# Tuning an antibody Fv against a PqqD family protein

A phenylalanine set among the aspartates of a helix marks this site on the target, a PqqD family protein from unclassified Elusimicrobiota. The structures and binding outcomes below were all computed, not measured.

Target: MAGAKQNSGISAAVTWRKTGDEAVILNLETSEYYSLNETGTFIWELLAAGKPAARITEALSAEYGVTADQAAEDLADFLKDLSKLKILSRETAK

Starting Fv: VH: EVQLVESGGGLVQPGGSLRLSCAASGFDFSYYKMHWVRQAPGKGLEWVSAITAKITVIYYADSVKGRFTISRDNSKNTLYLQMNSLRAEDTAVYYCARNLKNSGIGGSEMGVWGQGTLVTVSS VL: DIQMTQSPSSLSASVGDRVTITCQASQDIDDELNWYQQKPGKAPKLLIYDATSLETGVPSRFSGSGSGTDFTFTISSLQPEDIATYYCQQDEDSPYTFGQGTKVEIK

Numbering is sequential along each chain. Binder residues are marked heavy, as the light chain made no notable contacts; unmarked residues are the target's.

## CDR-H2 and the N37 loop

The first variant was heavy K54H. The lysine had a backbone-to-backbone hydrogen bond with N37 and lay against T39 and F78. As a result of the mutation, predicted affinity was gained, making this the current lead. Histidine kept those contacts and added another N37 bond and packing on G40, probably because its compact ring offers both surface and polar atoms.

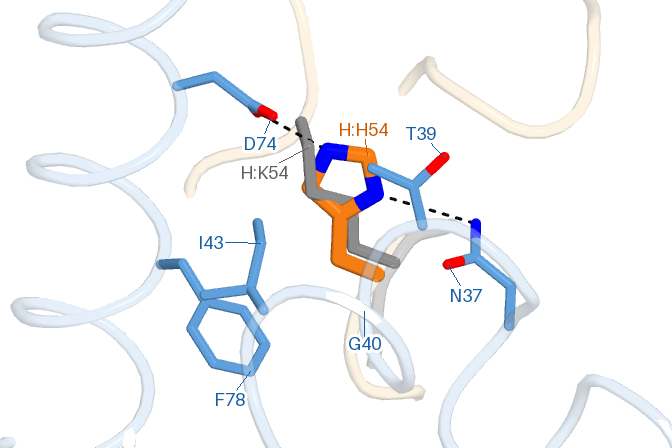
Heavy K54H near N37, T39, G40 and F78, with the old side chain gray, the new one orange and target residues blue. These views use one predicted model apiece and draw its polar contacts as dashes; the description keeps to bonds found in a majority of the models.

Next came heavy A53V+H54R+G104A. The alanine's backbone bonded to N37, the histidine sat against T39, G40 and F78, and the glycine grazed D77 and D81. Predicted affinity decreased sharply. No reliable pose emerged, and no single mutation could be blamed.

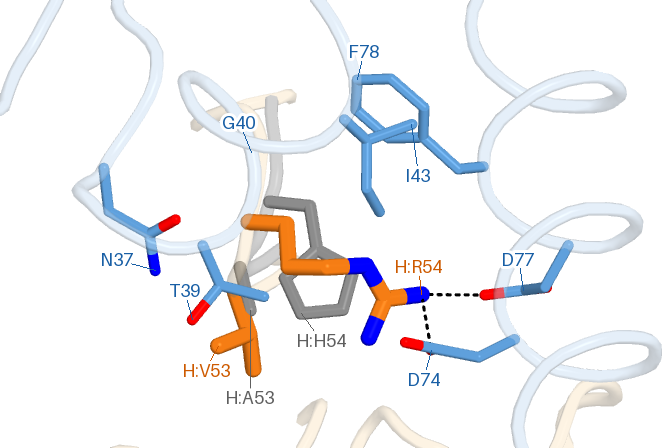
Heavy H54R and A53V near N37, T39 and F78.

Heavy T56I replaced a threonine that paired with S35 backbone to backbone. The change greatly increased modelled affinity and joined the current lead. Isoleucine kept the pairing and packed on S35 and N37, plausibly adding cover while staying beta-branched, as strands favor. CDR-H1 gained too: heavy D28 met Y64, and heavy S30 met E38 and T39.

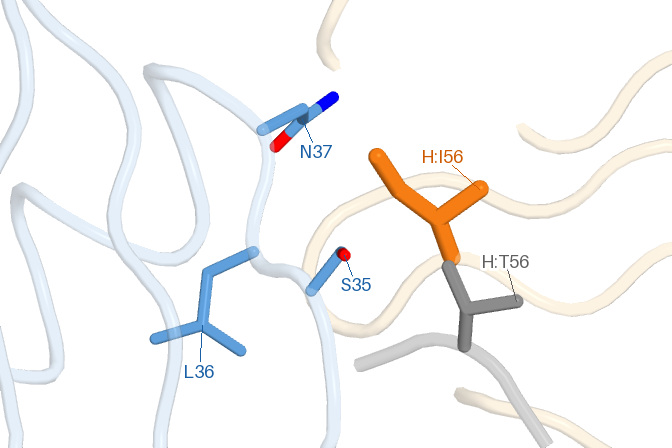
Heavy T56I beside S35, L36 and N37.

## The acidic helix and its surroundings

Heavy G104R altered the glycine skimming D77 and D81. Given this mutation, the model expected essentially unaltered binding, and the current lead stayed. Arginine rested on D77 without a salt bridge, while heavy H54 lost its packing on T39.

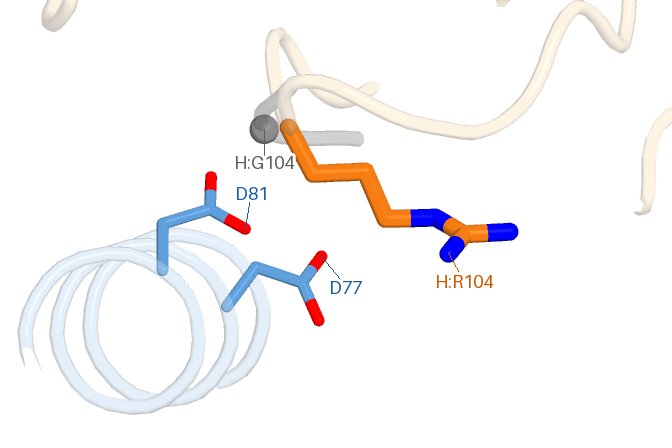
Heavy G104R near D77 and D81.

In heavy A53T+H54T+I55R, the alanine had only brushed N37 and T39, the histidine had bonded to both, and the isoleucine had nestled among L36, F78, L82 and L85. Predicted affinity fell far below the current lead's, with no dependable pose. A charge in that greasy patch is a reasonable suspect, but was never tested alone.

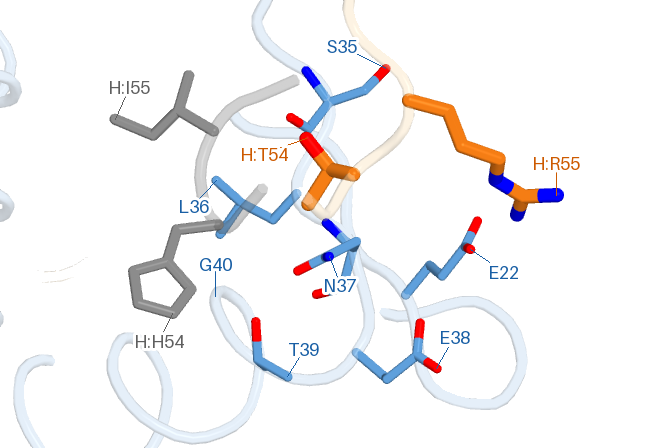
Heavy H54T and I55R laid onto the earlier pose, near S35, L36, N37 and T39.

Heavy Y31F removed the hydroxyl from a tyrosine that packed on T39, Y64, V66 and D74 and hydrogen-bonded to D74. As a result, some predicted affinity was lost. Phenylalanine kept the packing and even reached L60, so the missing D74 bond was the likely cost.

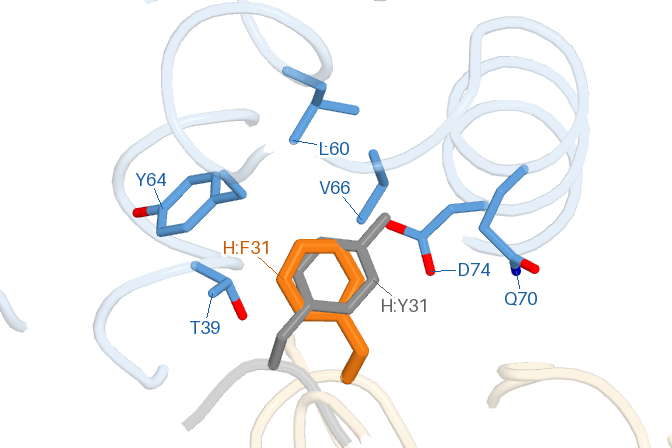
Heavy Y31F among T39, L60, Y64, V66 and D74.

Heavy G104M returned to the glycine near D77 and D81. Modelled affinity decreased steeply, and no pose could be trusted. Since arginine was tolerated, size alone cannot explain this; perhaps a long nonpolar chain suits the acidic surface poorly.

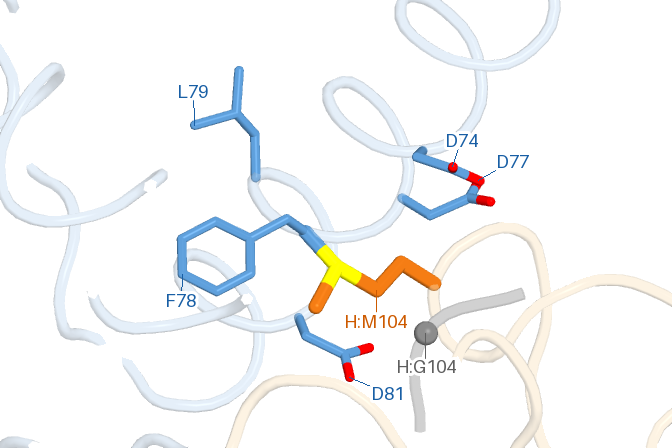
Heavy G104M near D77, F78 and D81.

Heavy N102R changed an asparagine that lay on D74 and bonded to it through the backbone. The mutation decreased predicted affinity. Arginine made a salt bridge with D74 and touched Q70, but the backbone bond vanished, as did contacts from heavy D28 and S30. The charge pair apparently did not repay those losses.

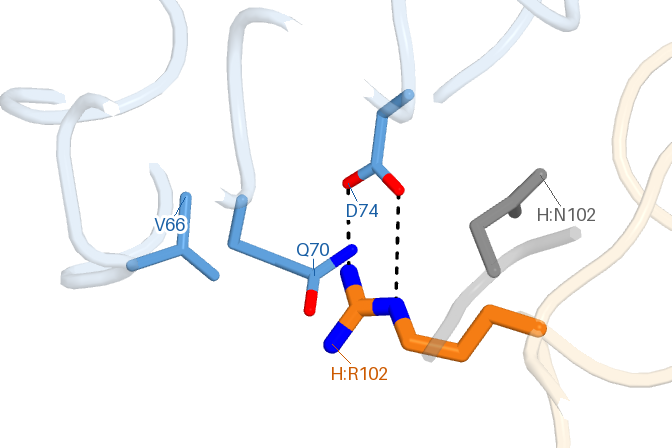
Heavy N102R near V66, Q70 and D74.

Heavy I105N swapped an isoleucine with both packing and a backbone hydrogen bond on D81. The model expected greatly diminished binding. Asparagine kept the bond but not the packing, suggesting that nonpolar bulk matters here even against an aspartate.

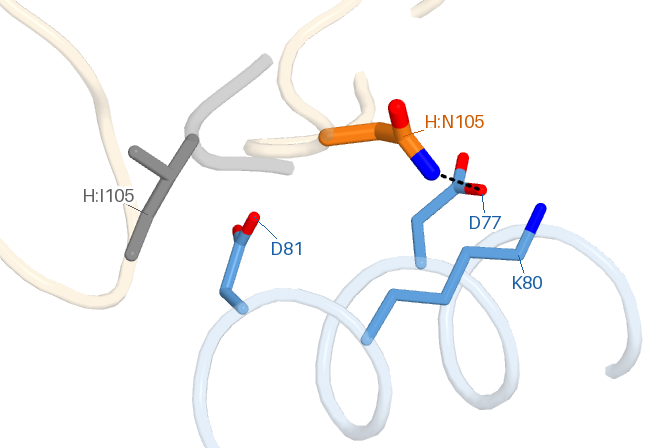
Heavy I105N near D77, K80 and D81, with the old binder laid onto the new pose.

Heavy Y32F involved a tyrosine in only glancing contact with V66 and Q70. Predicted affinity dropped below the current lead's. Phenylalanine still grazed Q70, and so small a contact change does not explain the result.

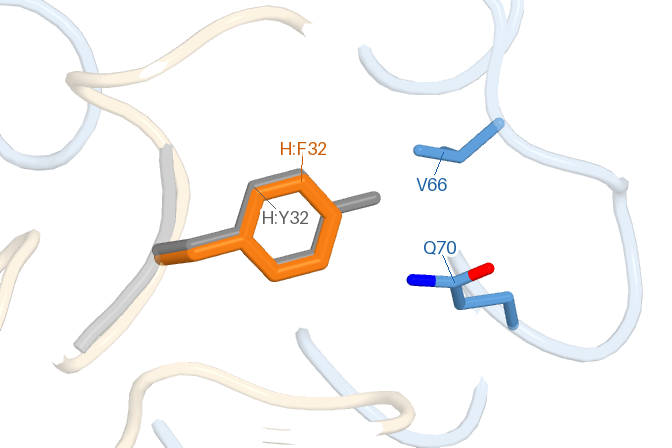
Heavy Y32F near V66 and Q70.

## Around T39 and Y64

Heavy H54K put the starting lysine back. By now the histidine bonded to N37 and T39 and packed on T39, G40, I43 and F78. Much predicted affinity was lost. Lysine kept the N37 backbone pairing but gave up the other two bonds and I43, which again suggests a specific fit for the ring.

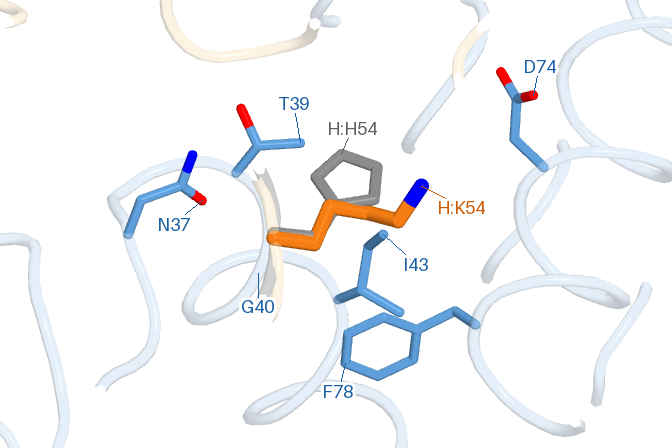
Heavy H54K near N37, T39, G40, I43 and F78.

Heavy Y31D replaced the tyrosine spanning T39, Y64, V66 and D74. Modelled affinity decreased heavily. The pose shifted, aspartate hardly reached N37 and T39, and heavy D28 and S30 lost contacts. A short acid presumably could not fill the ring's space and may have been repelled by D74.

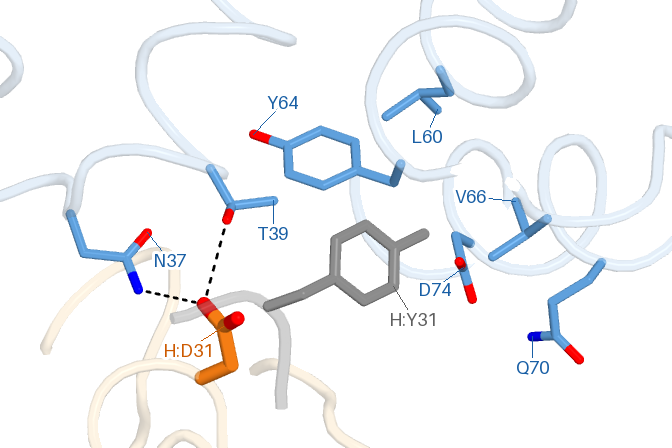
Heavy Y31D near N37, T39, Y64, V66 and D74.

Heavy H54P again targeted the histidine between N37, T39 and F78. This change greatly decreased predicted affinity. Proline retained the backbone pairing and most packing but, like lysine, lost I43 and two hydrogen bonds. Filling the space was apparently not enough.

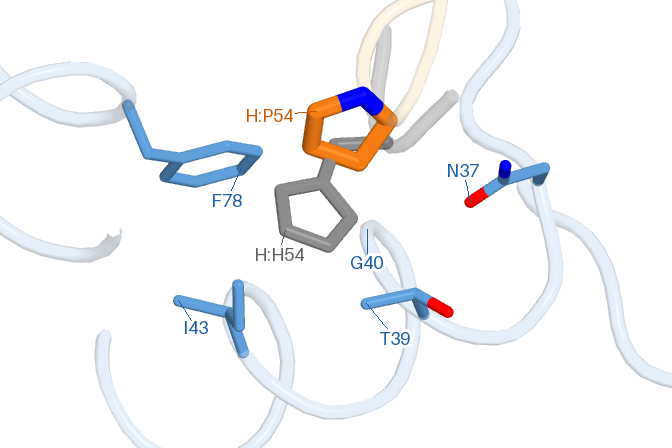
Heavy H54P near N37, T39, G40, I43 and F78.

Heavy Y31I+Y32H+A53S changed the D74-bonded tyrosine and two residues that lightly touched V66 and Q70, and N37 and T39, respectively. The model expected much weaker binding. Serine gained a backbone bond to N37, but isoleucine only skimmed T39 and D74, and histidine made no lasting contact. Losing heavy Y31 probably contributed, though the mutations were not separated.

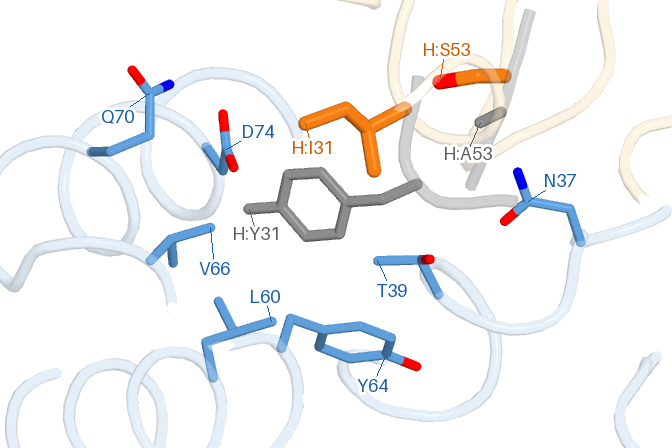
Heavy Y31I and A53S near N37, T39, Y64 and D74.

Heavy A53G+H54L+I105F altered the alanine near N37, the histidine bonded to N37 and T39, and the isoleucine on D81. Predicted affinity ended far below the current lead's. Glycine grazed N37, leucine lost the same contacts as proline, and phenylalanine packed on D81 without the backbone bond. Any of these could have mattered.

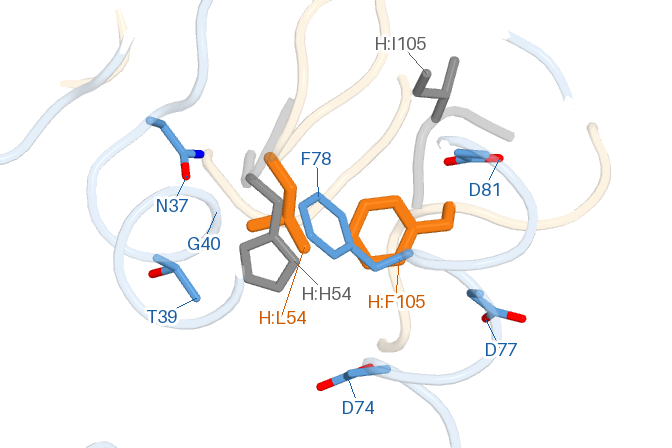
Heavy H54L and I105F near N37, T39, F78 and D81.

Heavy Y31L put an aliphatic chain in place of the tyrosine on T39, Y64, V66 and D74. A great deal of predicted affinity was lost, and the pose became uncertain. As phenylalanine cost less, the aromatic ring seems to matter beyond simple greasiness.

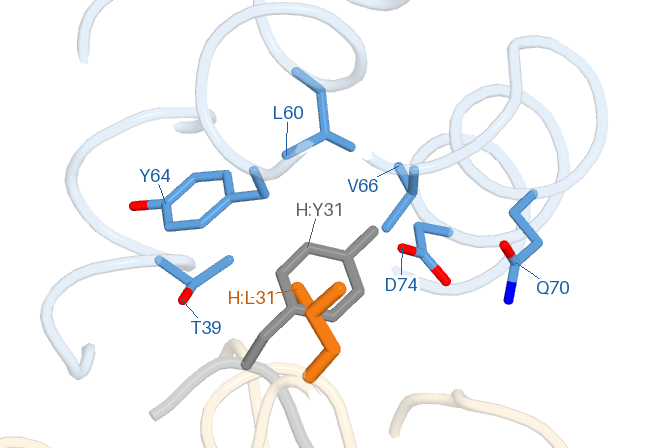
Heavy Y31L near T39, Y64, V66 and D74.

## CDR-H3 and the strand edge

Heavy G106N changed a glycine with no stable target contact. Modelled affinity held, and the current lead was kept. Asparagine also stayed clear of the target, which probably explains the indifference.

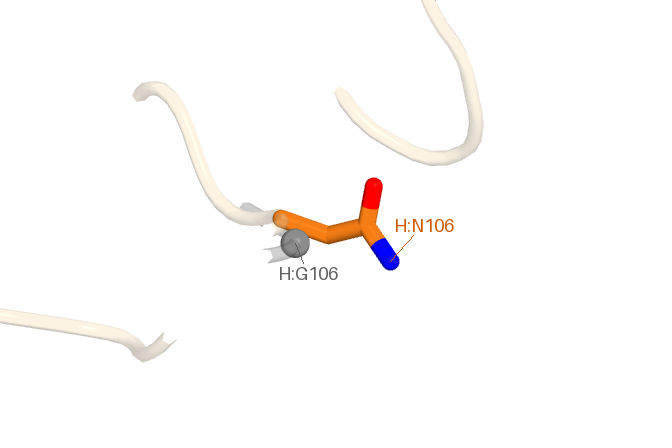
Heavy G106N, with no target residue close enough to draw.

In heavy I56V+K101R+I105L, the first isoleucine had paired with S35 and packed on S35 and N37, the lysine had touched Q70 and salt-bridged E73, and the second isoleucine had held D81. Together the changes increased predicted affinity and became the current lead. Valine kept the pairing and N37 packing, and leucine kept both D81 contacts. Arginine formed salt bridges with E73, D74 and D77. Its broad guanidinium is a plausible source of the gain, but no variant isolated it.

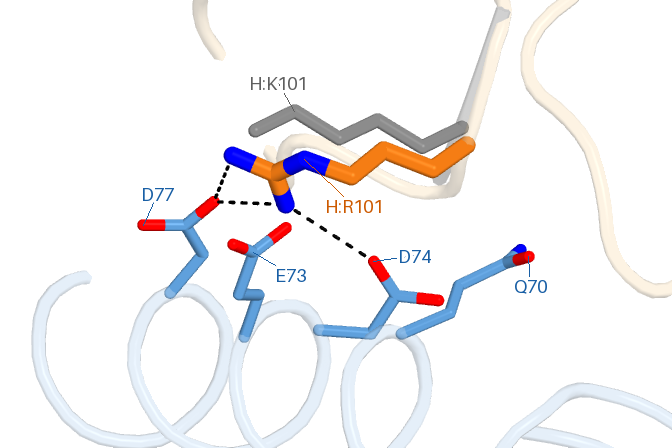
Heavy K101R near Q70, E73, D74 and D77.

## The assembled interface

The best design carried heavy K54H+T56V+K101R+I105L. It had a confidently modelled interface and far better predicted binding than the start.

Final Fv: VH: EVQLVESGGGLVQPGGSLRLSCAASGFDFSYYKMHWVRQAPGKGLEWVSAITAHIVVIYYADSVKGRFTISRDNSKNTLYLQMNSLRAEDTAVYYCARNLRNSGLGGSEMGVWGQGTLVTVSS VL: DIQMTQSPSSLSASVGDRVTITCQASQDIDDELNWYQQKPGKAPKLLIYDATSLETGVPSRFSGSGSGTDFTFTISSLQPEDIATYYCQQDEDSPYTFGQGTKVEIK

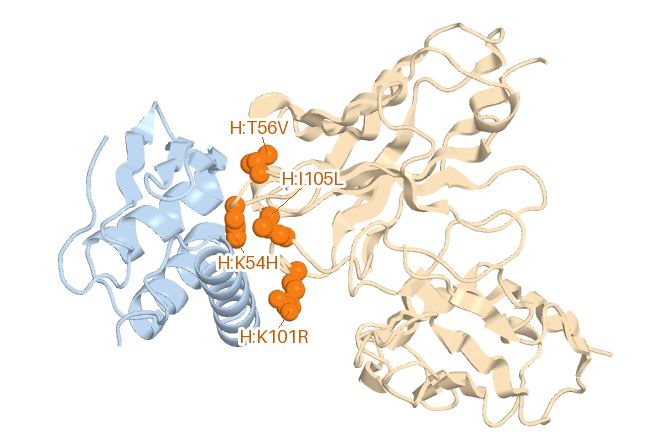
The final complex, with the target pale blue, the binder pale orange and side chains that differ from the start as orange spheres.

The predictions favor three anchors. In CDR-H1, heavy 31 wants tyrosine, with its ring on T39, Y64 and V66 and a hydrogen bond to D74. Tyrosine is also preferred at heavy 32, where it bonded to Q70 in the final model.

In CDR-H2, they favor backbone pairing with S35 and N37, histidine at heavy 54, and a nonpolar, beta-branched residue at heavy 56. Heavy I55 covered L36, F78 and L82 and looks worth keeping, though it was never varied alone.

In CDR-H3, the best model had arginine at heavy 101 facing E73, D74 and D77, asparagine at heavy 102, and an aliphatic side chain at heavy 105 on D81. The predictions argue against methionine at heavy 104, asparagine at heavy 105, and adding positive charge just because the helix is acidic: arginine did nothing for predicted binding at heavy 104 and weakened it at heavy 102.